# A helical minibinder against the loops of a DUF4399 protein

A site made of loops poses a mixed chemical problem. Nonpolar side chains lie beside exposed backbone groups, so a partner must cover the former while compensating the latter for any water it displaces. Here the target is a bacterial DUF4399 domain-containing protein, and the partner is a 68-residue minibinder. All structures and effects on binding are computed from a model of the interface, not measured.

Target sequence: MKPFALLVLVAVISCKKKEYTGKVWFSEPSDKAEVTSPVKFGMQVEGMTVKPAGAIEEGTGHFHILINKEAIAAGQVVINDEFHKHYGKGQTEDTIDLKPGDYRITLQFADGAHVSYGSAWSQTISLKVKAKAAGGEEE

Starting binder: PPLTEEEYEEHQQVIYRLQKLEGRLSPEDREEFKRLYRRYRKAYSNGEDLEEVIEEMRAFLRRVRARQ

In silico complex, binder last:
């Protein structure tokens, strides 16, 4: 007769602090692309989930496209205006009319209340928008 | 009932203006802004009435701008 096998059920209580690692990027256009208007933007995130604006939910957000603006600091509101386009229905793409010229375009991820997650959740690309060719006008 | 889109945008403008001023606020005013904004975010998250806190933020914005 040998020792009783006492099954010790060790309950591992894990209170994990969720660290969000990931990235936010334009799937198109590429950095330094030369394009014509209208310009299609594809928007992607890894490490968080895209959801419509509204409720503030952990690990979720939506996209903003900033035209000639830098990333918005974490905790700051991203306003909605001519230079700050808001994709609050959870859109992951858009087509934007841009006049010919050189641009810096920033993709910013923000929480349900449009508060920026900061530069770690952003990408800025350079973009050249070319004038459309006119018949025989320019060479 | 939840905020209309227009009401929310008006709230965002108040908050935005205070955030733009934050670096120029006294330490006391900066701490007061932080308290007000925490109250706003908590009430927003809980689906609570925001009228009292947003009016306090508007009054605070007027006071700090008068000190500029």
């Amino acid at each position: 007769m040998k020792p009783f096998a006492l099954l010790v059920l060790v309950a591992v209580i894990s209170c994990k602090k969720k660290e969000y690692t990931g990235k936010v990027w334009f799937s198109e256009p590429s950095d330094k692309a030369e394009v014509t208007s209208p310009v299609k933007f594809g928007m992607q995130v890894e490490g968080m989930t895209v959801k419509p604006a509204g409720a503030i939910e952990e690990g979720t957000g939506h996209f903003h496209i900033l035209i000639n603006k830098e990333a918005i600091a974490a905790g700051q509101v991203v306003i909605n205006d001519e230079f700050h386009k808001h994709y609050g229905k959870g859109q992951t793409e858009d087509t934007i009319d841009l006049k010919p010229g050189d641009y810096r375009i920033t993709l910013q991820f923000a929480d349900g209340a449009h508060v920026s997650y900061g530069s770690a959740w952003s990408q800025t690309i350079s973009l050249k928008v070319k004038a459309k060719a006119a018949g025989g006008e320019e060479e | 009932p939840p905020l209309t889109e227009e009401e929310y945008e008006e709230h965002q403008q108040v908050i935005y203006r205070l955030q733009k001023l934050e670096g120029r606020l006294s330490p006391e005013d900066r701490e007061e802004f932080k308290r007000l904004y925490r109250r706003y975010r908590k009430a927003y998250s809980n689906g609570e009435d925001l009228e009292e806190v947003i009016e306090e933020m508007r009054a605070f914005l007027r006071r700090v701008r008068a000190r500029q």

The binder's first helix lies along the target loop from Gly75 to Ile79 and also meets Ala113 and His114. Its second helix reaches target Gly54, Ile56, Asp111, Ala113 and Val115. Each mutant is made from the best design so far, initially the starting binder, and compared with it. All substitutions are in the binder.

## Y8R and R41V

Binder Tyr8 lies against target Ala113 and His114 and hydrogen-bonds to the Ala113 backbone. Binder Arg41 forms a salt bridge with target Asp111 and touches Val115. Here Y8R with R41V sharply lowers predicted binding. No reliable pose emerges. Losing either the aromatic contact or the charge pair could be responsible.

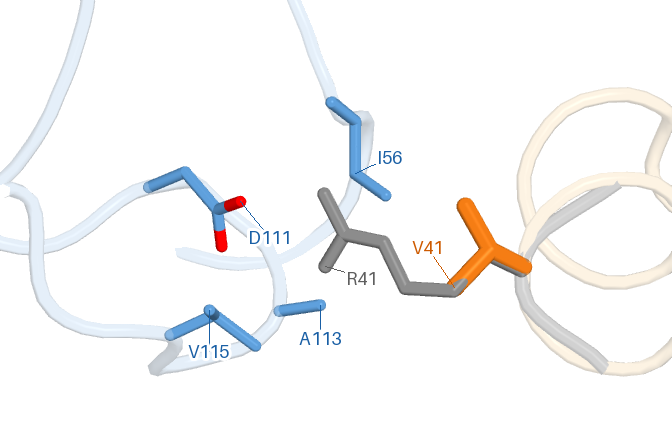
R41V laid onto the earlier pose, with the old side chain gray, the new one orange, and target Ile56, Asp111, Ala113 and Val115 blue. In every panel, a dashed line is a polar contact in that particular model; only those that persist from model to model count as bonds in the text.

## Q19H and Y37W

Binder Gln19 hydrogen-bonds to the backbone of target Gly75 and Val77 and rests on Gln76, while binder Tyr37 only grazes the site. The Q19H/Y37W mutant should bind about as well as the starting design in the model, and is not kept. The pose shifts: His19 has no stable contact, Trp37 meets target Ile79, and binder Glu5 and Tyr8 find new hydrogen bonds. These gains may offset the losses.

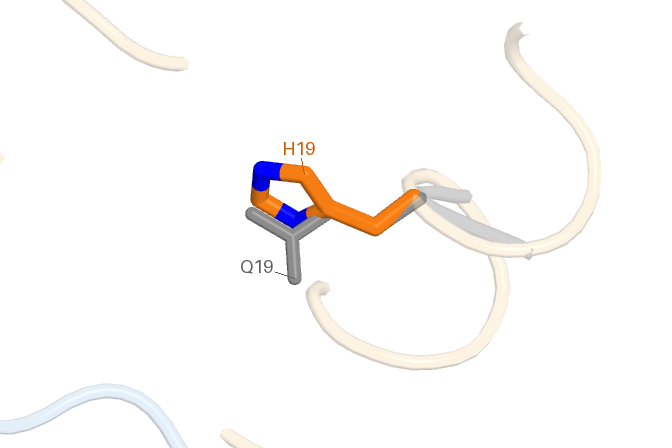
Q19H, with the old binder laid onto the new pose and no target residue near enough to draw.

## Q12W

Binder Gln12, in the first helix, sits against target Val77 and His114. The Q12W mutant shows reduced predicted binding. The model cannot place it with confidence, perhaps because an indole ring is too bulky for this space.

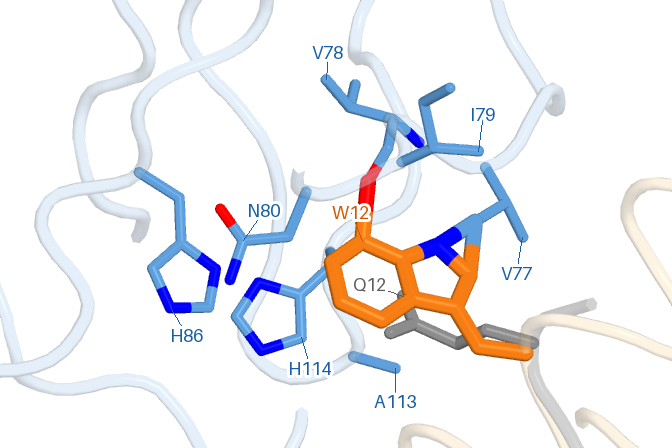
Q12W among target residues including Val77, Ile79 and His114.

## Q19H and Y44R

Binder Gln19 bonds to the target backbone at Gly75 and Val77. Binder Tyr44 does so at Gly54, while covering that residue, Ile56 and Ala113. Predicted affinity after Q19H and Y44R is greatly reduced, and the pose is uncertain. Since Q19H is tolerated alongside Y37W, suspicion falls on the loss of the Tyr44 ring, though the pair does not isolate it.

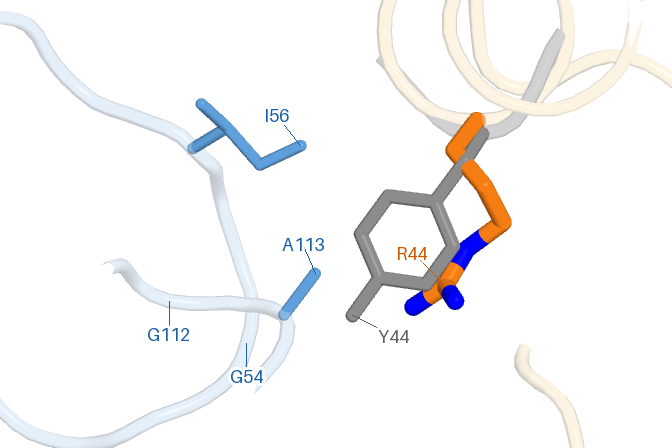
Y44R laid onto the earlier pose, beside target Gly54, Ile56, Gly112 and Ala113.

## Y16V and S45W

Binder Tyr16 leans on target Ile79, and binder Ser45 just brushes target Ile56. Here Y16V with S45W lowers computed binding steeply, leaving no dependable pose. Valine may be too short to reach Ile79, or tryptophan may crowd the Ile56 loop.

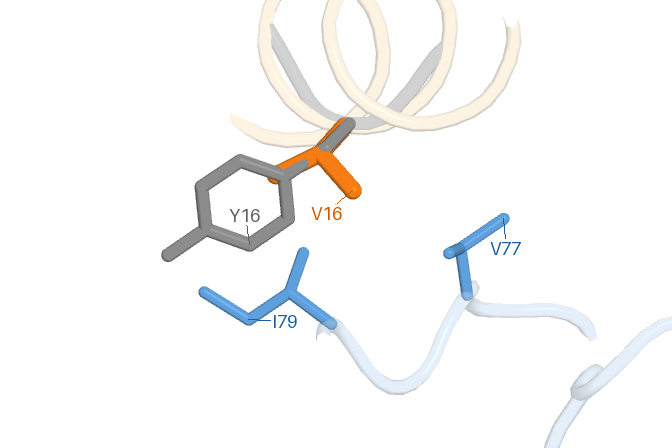
Y16V superimposed on the earlier pose, with target Val77 and Ile79.

## Q19L and Y44L

Binder Gln19 and Tyr44, both hydrogen-bonded to target backbone, become leucines. The Q19L/Y44L mutant is expected to bind far less tightly than the starting design. Its placement is unresolved, but a leucine side chain cannot form hydrogen bonds, which plausibly costs the binder an attachment on each helix.

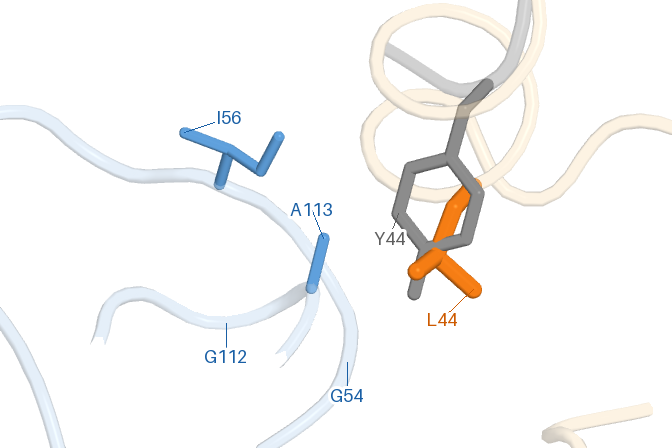
Y44L near target Gly54, Ile56, Gly112 and Ala113.

## I15L and R41H

Binder Ile15 contacts target Val77, and binder Arg41 pairs with target Asp111. The I15L/R41H mutant shows weaker modelled binding. It adopts a different pose, with Leu15 on target Ile79 and His41 on Val77 and Ile79. Histidine, shorter and mostly uncharged, is probably a poor substitute in the salt bridge, although the altered branching at position 15 may also matter.

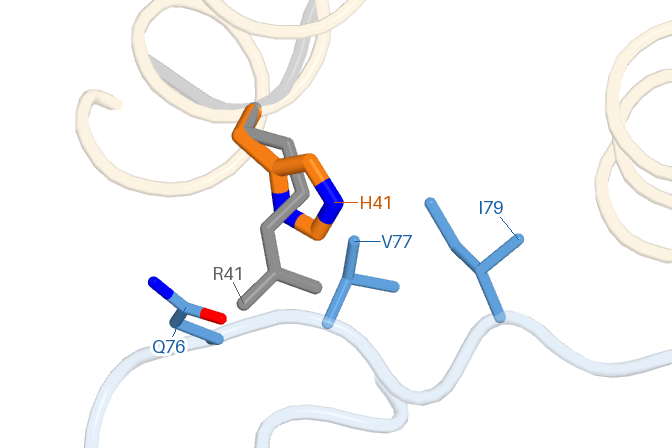
R41H with target Gln76, Val77 and Ile79, the old binder laid onto the new pose.

## Y44W

Binder Tyr44, spanning target Gly54, Ile56 and Ala113, receives a larger ring. Computed affinity after Y44W is reduced. Trp44 keeps the same partners and the bond to the Gly54 backbone, and binder Gln12 even gains contact with target Ile79. The contacts do not explain the decline.

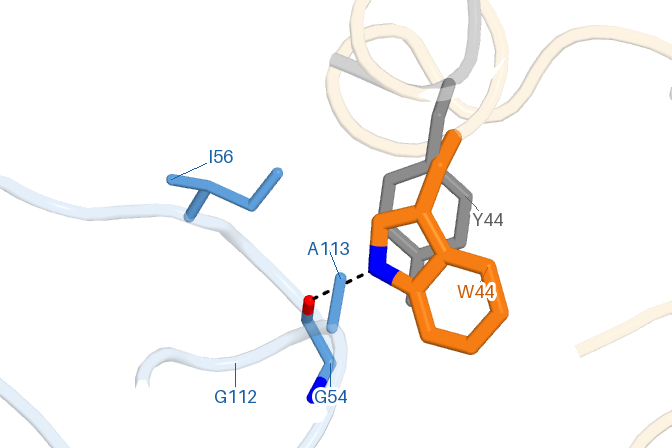
Y44W beside target Gly54, Ile56, Gly112 and Ala113.

## Q13M and Y44H

Binder Gln13 scarcely reaches target Ile79, whereas binder Tyr44 is seated on target Gly54, Ile56 and Ala113. Here Q13M with Y44H lowers predicted binding. Met13 settles against Ile79, while His44 keeps the hydrogen bond to Gly54 but no longer packs against it. The smaller ring may cover this surface less well.

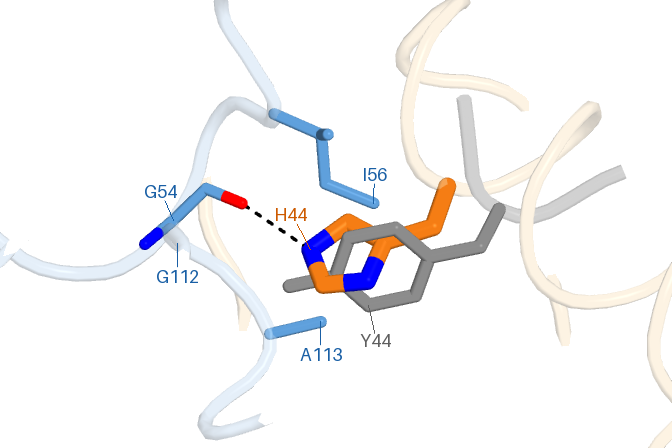
Y44H with target Gly54, Ile56, Gly112 and Ala113.

## Q12L

The polar amide of binder Gln12, against target Val77 and His114, gives way to a hydrocarbon. The Q12L mutant is predicted to bind far more tightly than the starting design and becomes the best design so far. Leu12 touches the same residues. The likely gain is in desolvation: leucine fills a similar space and buries nonpolar surface without the cost of stripping water from an amide.

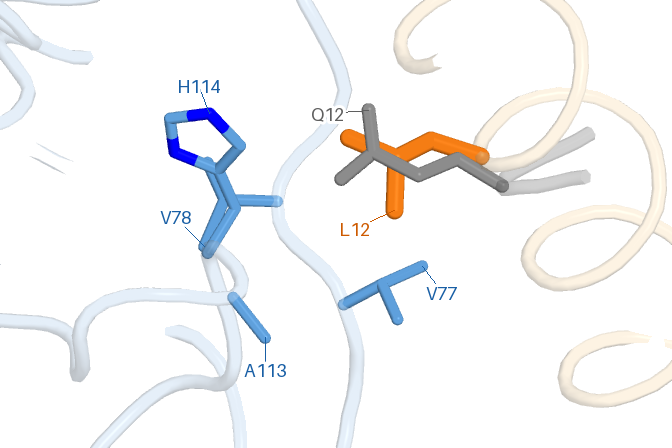
Q12L among target Val77, Val78, Ala113 and His114.

## L12E

Binder Leu12, resting on target Val77 and His114, is exchanged for an acid. The L12E mutant shows greatly reduced binding in the model. Glu12 retains both neighbours, but binder Tyr8 loses its hold on target Ala113 and His114. Burying a carboxylate beside valine is probably costly enough to disturb the nearby interface.

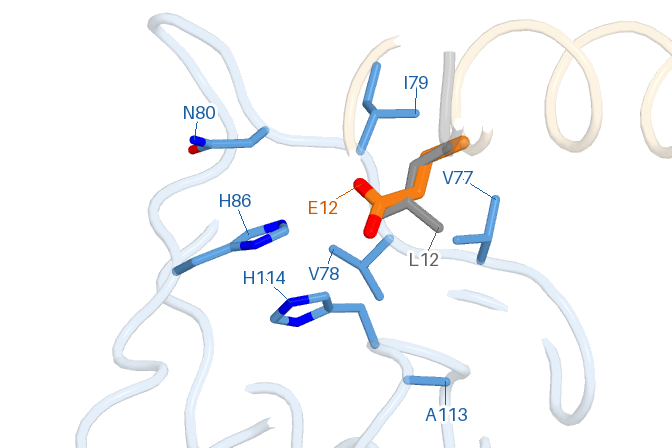
L12E with surrounding target residues, including Val77, Ala113 and His114.

## Y8D and Q13M

Binder Tyr8 bonds to the target Ala113 backbone and touches His114, and binder Gln13 now lies against target Ile79. Predicted affinity after Y8D and Q13M is improved, and both are carried forward with Leu12.

Asp8 hydrogen-bonds to His114, and Met13 offers Ile79 a nonpolar partner. On the second helix, binder Arg41 and Ser45 gain contact with target Ile56, the serine bonding to its backbone, while binder Tyr44 gives up Ile56 and its bond to target Gly54. Either substitution, or this resettling, could supply the gain.

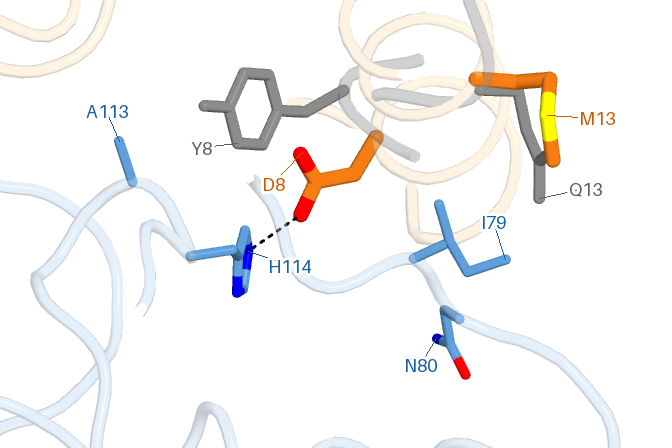
Y8D and Q13M with target Ile79, Asn80, Ala113 and His114.

## E5D and L12Y

Binder Glu5 lies at the fringe of target Asn80, and binder Leu12 covers target Val77 and His114. Here E5D with L12Y lowers expected binding severely, and no trustworthy pose results. An oversized ring at position 12 is the likelier cause, consistent with Q12W, but E5D is not tested alone.

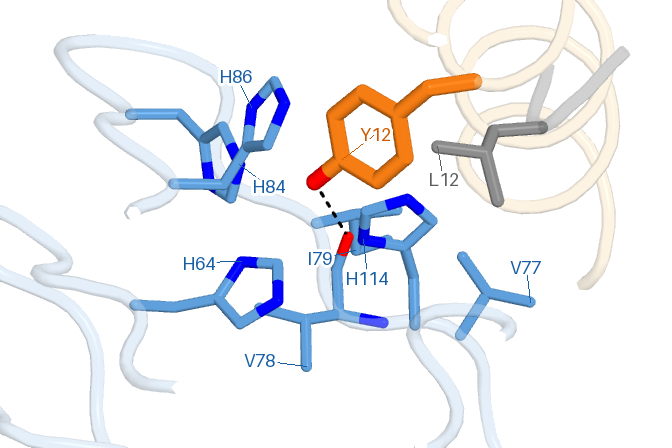
L12Y amid target residues including Val77, Ile79, His86 and His114.

## E9A and E31A

Binder Glu9 touches and hydrogen-bonds to target Asn80, while binder Glu31 has no lasting contact with the target. The E9A/E31A mutant should, by prediction, bind more tightly than the best design so far, and both substitutions are kept. Ala9 still touches Asn80 without the bond, and Ala31 remains unengaged. The contacts offer no clear explanation; alanine's preference for helices or the reduced negative charge may help.

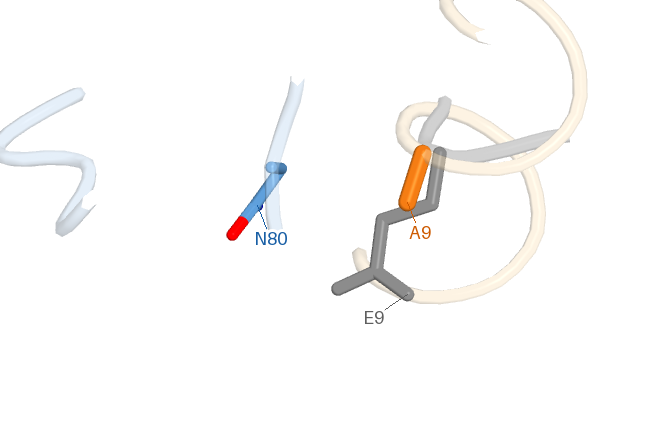
E9A beside target Asn80.

## I15M and S45E

Binder Ile15 rests on target Val77, and binder Ser45 bonds to the backbone of target Ile56. The I15M/S45E mutant shows much weaker computed binding. Its docking is uncertain. A long, charged glutamate may not fit where serine approaches the loop, and flexible methionine may support Val77 less well.

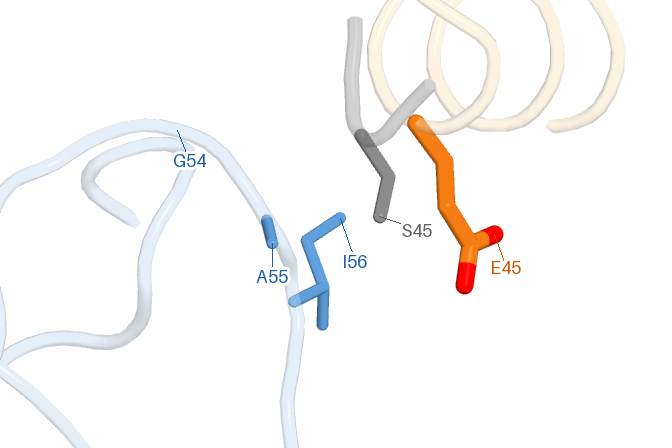
S45E laid onto the earlier pose, next to target Gly54, Ala55 and Ile56.

## Y16N and S45F

Binder Tyr16 covers target Ile79, and binder Ser45 sits against target Ile56. Modelled affinity after Y16N and S45F is sharply reduced, with no settled pose. Like Y16V/S45W, this pair shrinks position 16 while enlarging position 45, so lost packing and crowding cannot be told apart.

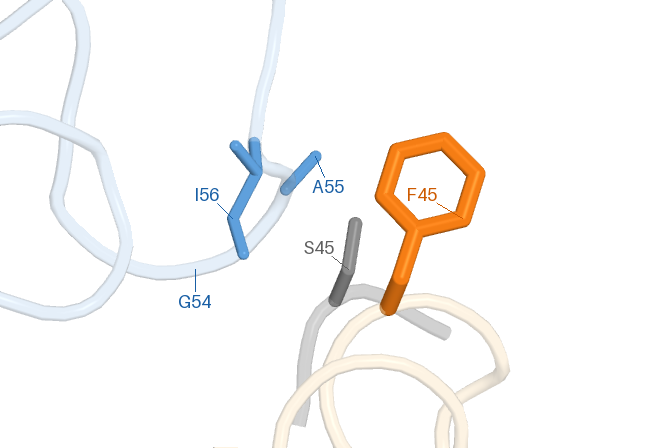
S45F superimposed on the earlier pose, with target Gly54, Ala55 and Ile56.

## L12T and S45W

Binder Leu12 contacts target Val77 and His114, and binder Ser45 holds the target Ile56 backbone. Here L12T with S45W greatly lowers predicted binding. Thr12 keeps Val77 but trades His114 for target Ile79, and Trp45 touches Ile56 without the hydrogen bond. Binder Tyr44 switches its hydrogen bond from target His114 to the Gly112 backbone, and binder Ala9 and Arg41 lose packing contacts. A smaller, polar residue at 12 and a bulky one at 45 may together unseat the helices.

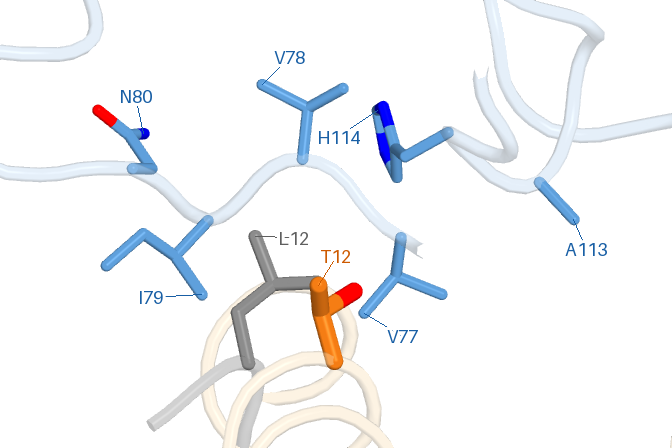
L12T among target residues including Val77, Ile79 and His114.

## The resulting design

The best design overall carries Y8D, E9A, Q12L, Q13M and E31A. It is predicted to bind far better than the starting binder, and its interface is modelled with confidence.

Final sequence: PPLTEEEDAEHLMVIYRLQKLEGRLSPEDRAEFKRLYRRYRKAYSNGEDLEEVIEEMRAFLRRVRARQ

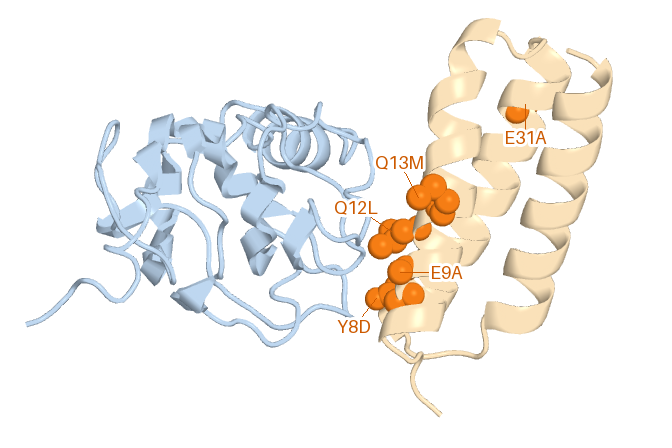
The final complex, with the target pale blue, the binder pale orange and the side chains that differ from the start as orange spheres.

## What this target asks of a binder

The predictions favor a nonpolar face on the first helix, laid over target Val77 and Ile79. The clearest preference is for leucine at binder position 12, where glutamine, glutamate and tryptophan all fare worse, as do double mutants bearing tyrosine or threonine. Binder Met13, Ile15 and Tyr16 complete this face, although their roles rest on contacts and paired substitutions.

Around it, the favored design places polar groups against specific partners: binder Asp8 with target His114, Gln19 with the target backbone at Gly75 and Val77, Arg41 with target Asp111, and a small Ser45 with the target Ile56 backbone. Tyrosine is preferred at binder position 44, where it finally meets target Gly54, Ala113 and His114. Alanines at positions 9 and 31 are favored as a pair.

The predictions argue against bulky or polar side chains at position 12 and against replacing Tyr44. Less certainly, because the evidence comes from double mutants, they also discourage removing Arg41, shrinking Tyr16 or enlarging Ser45.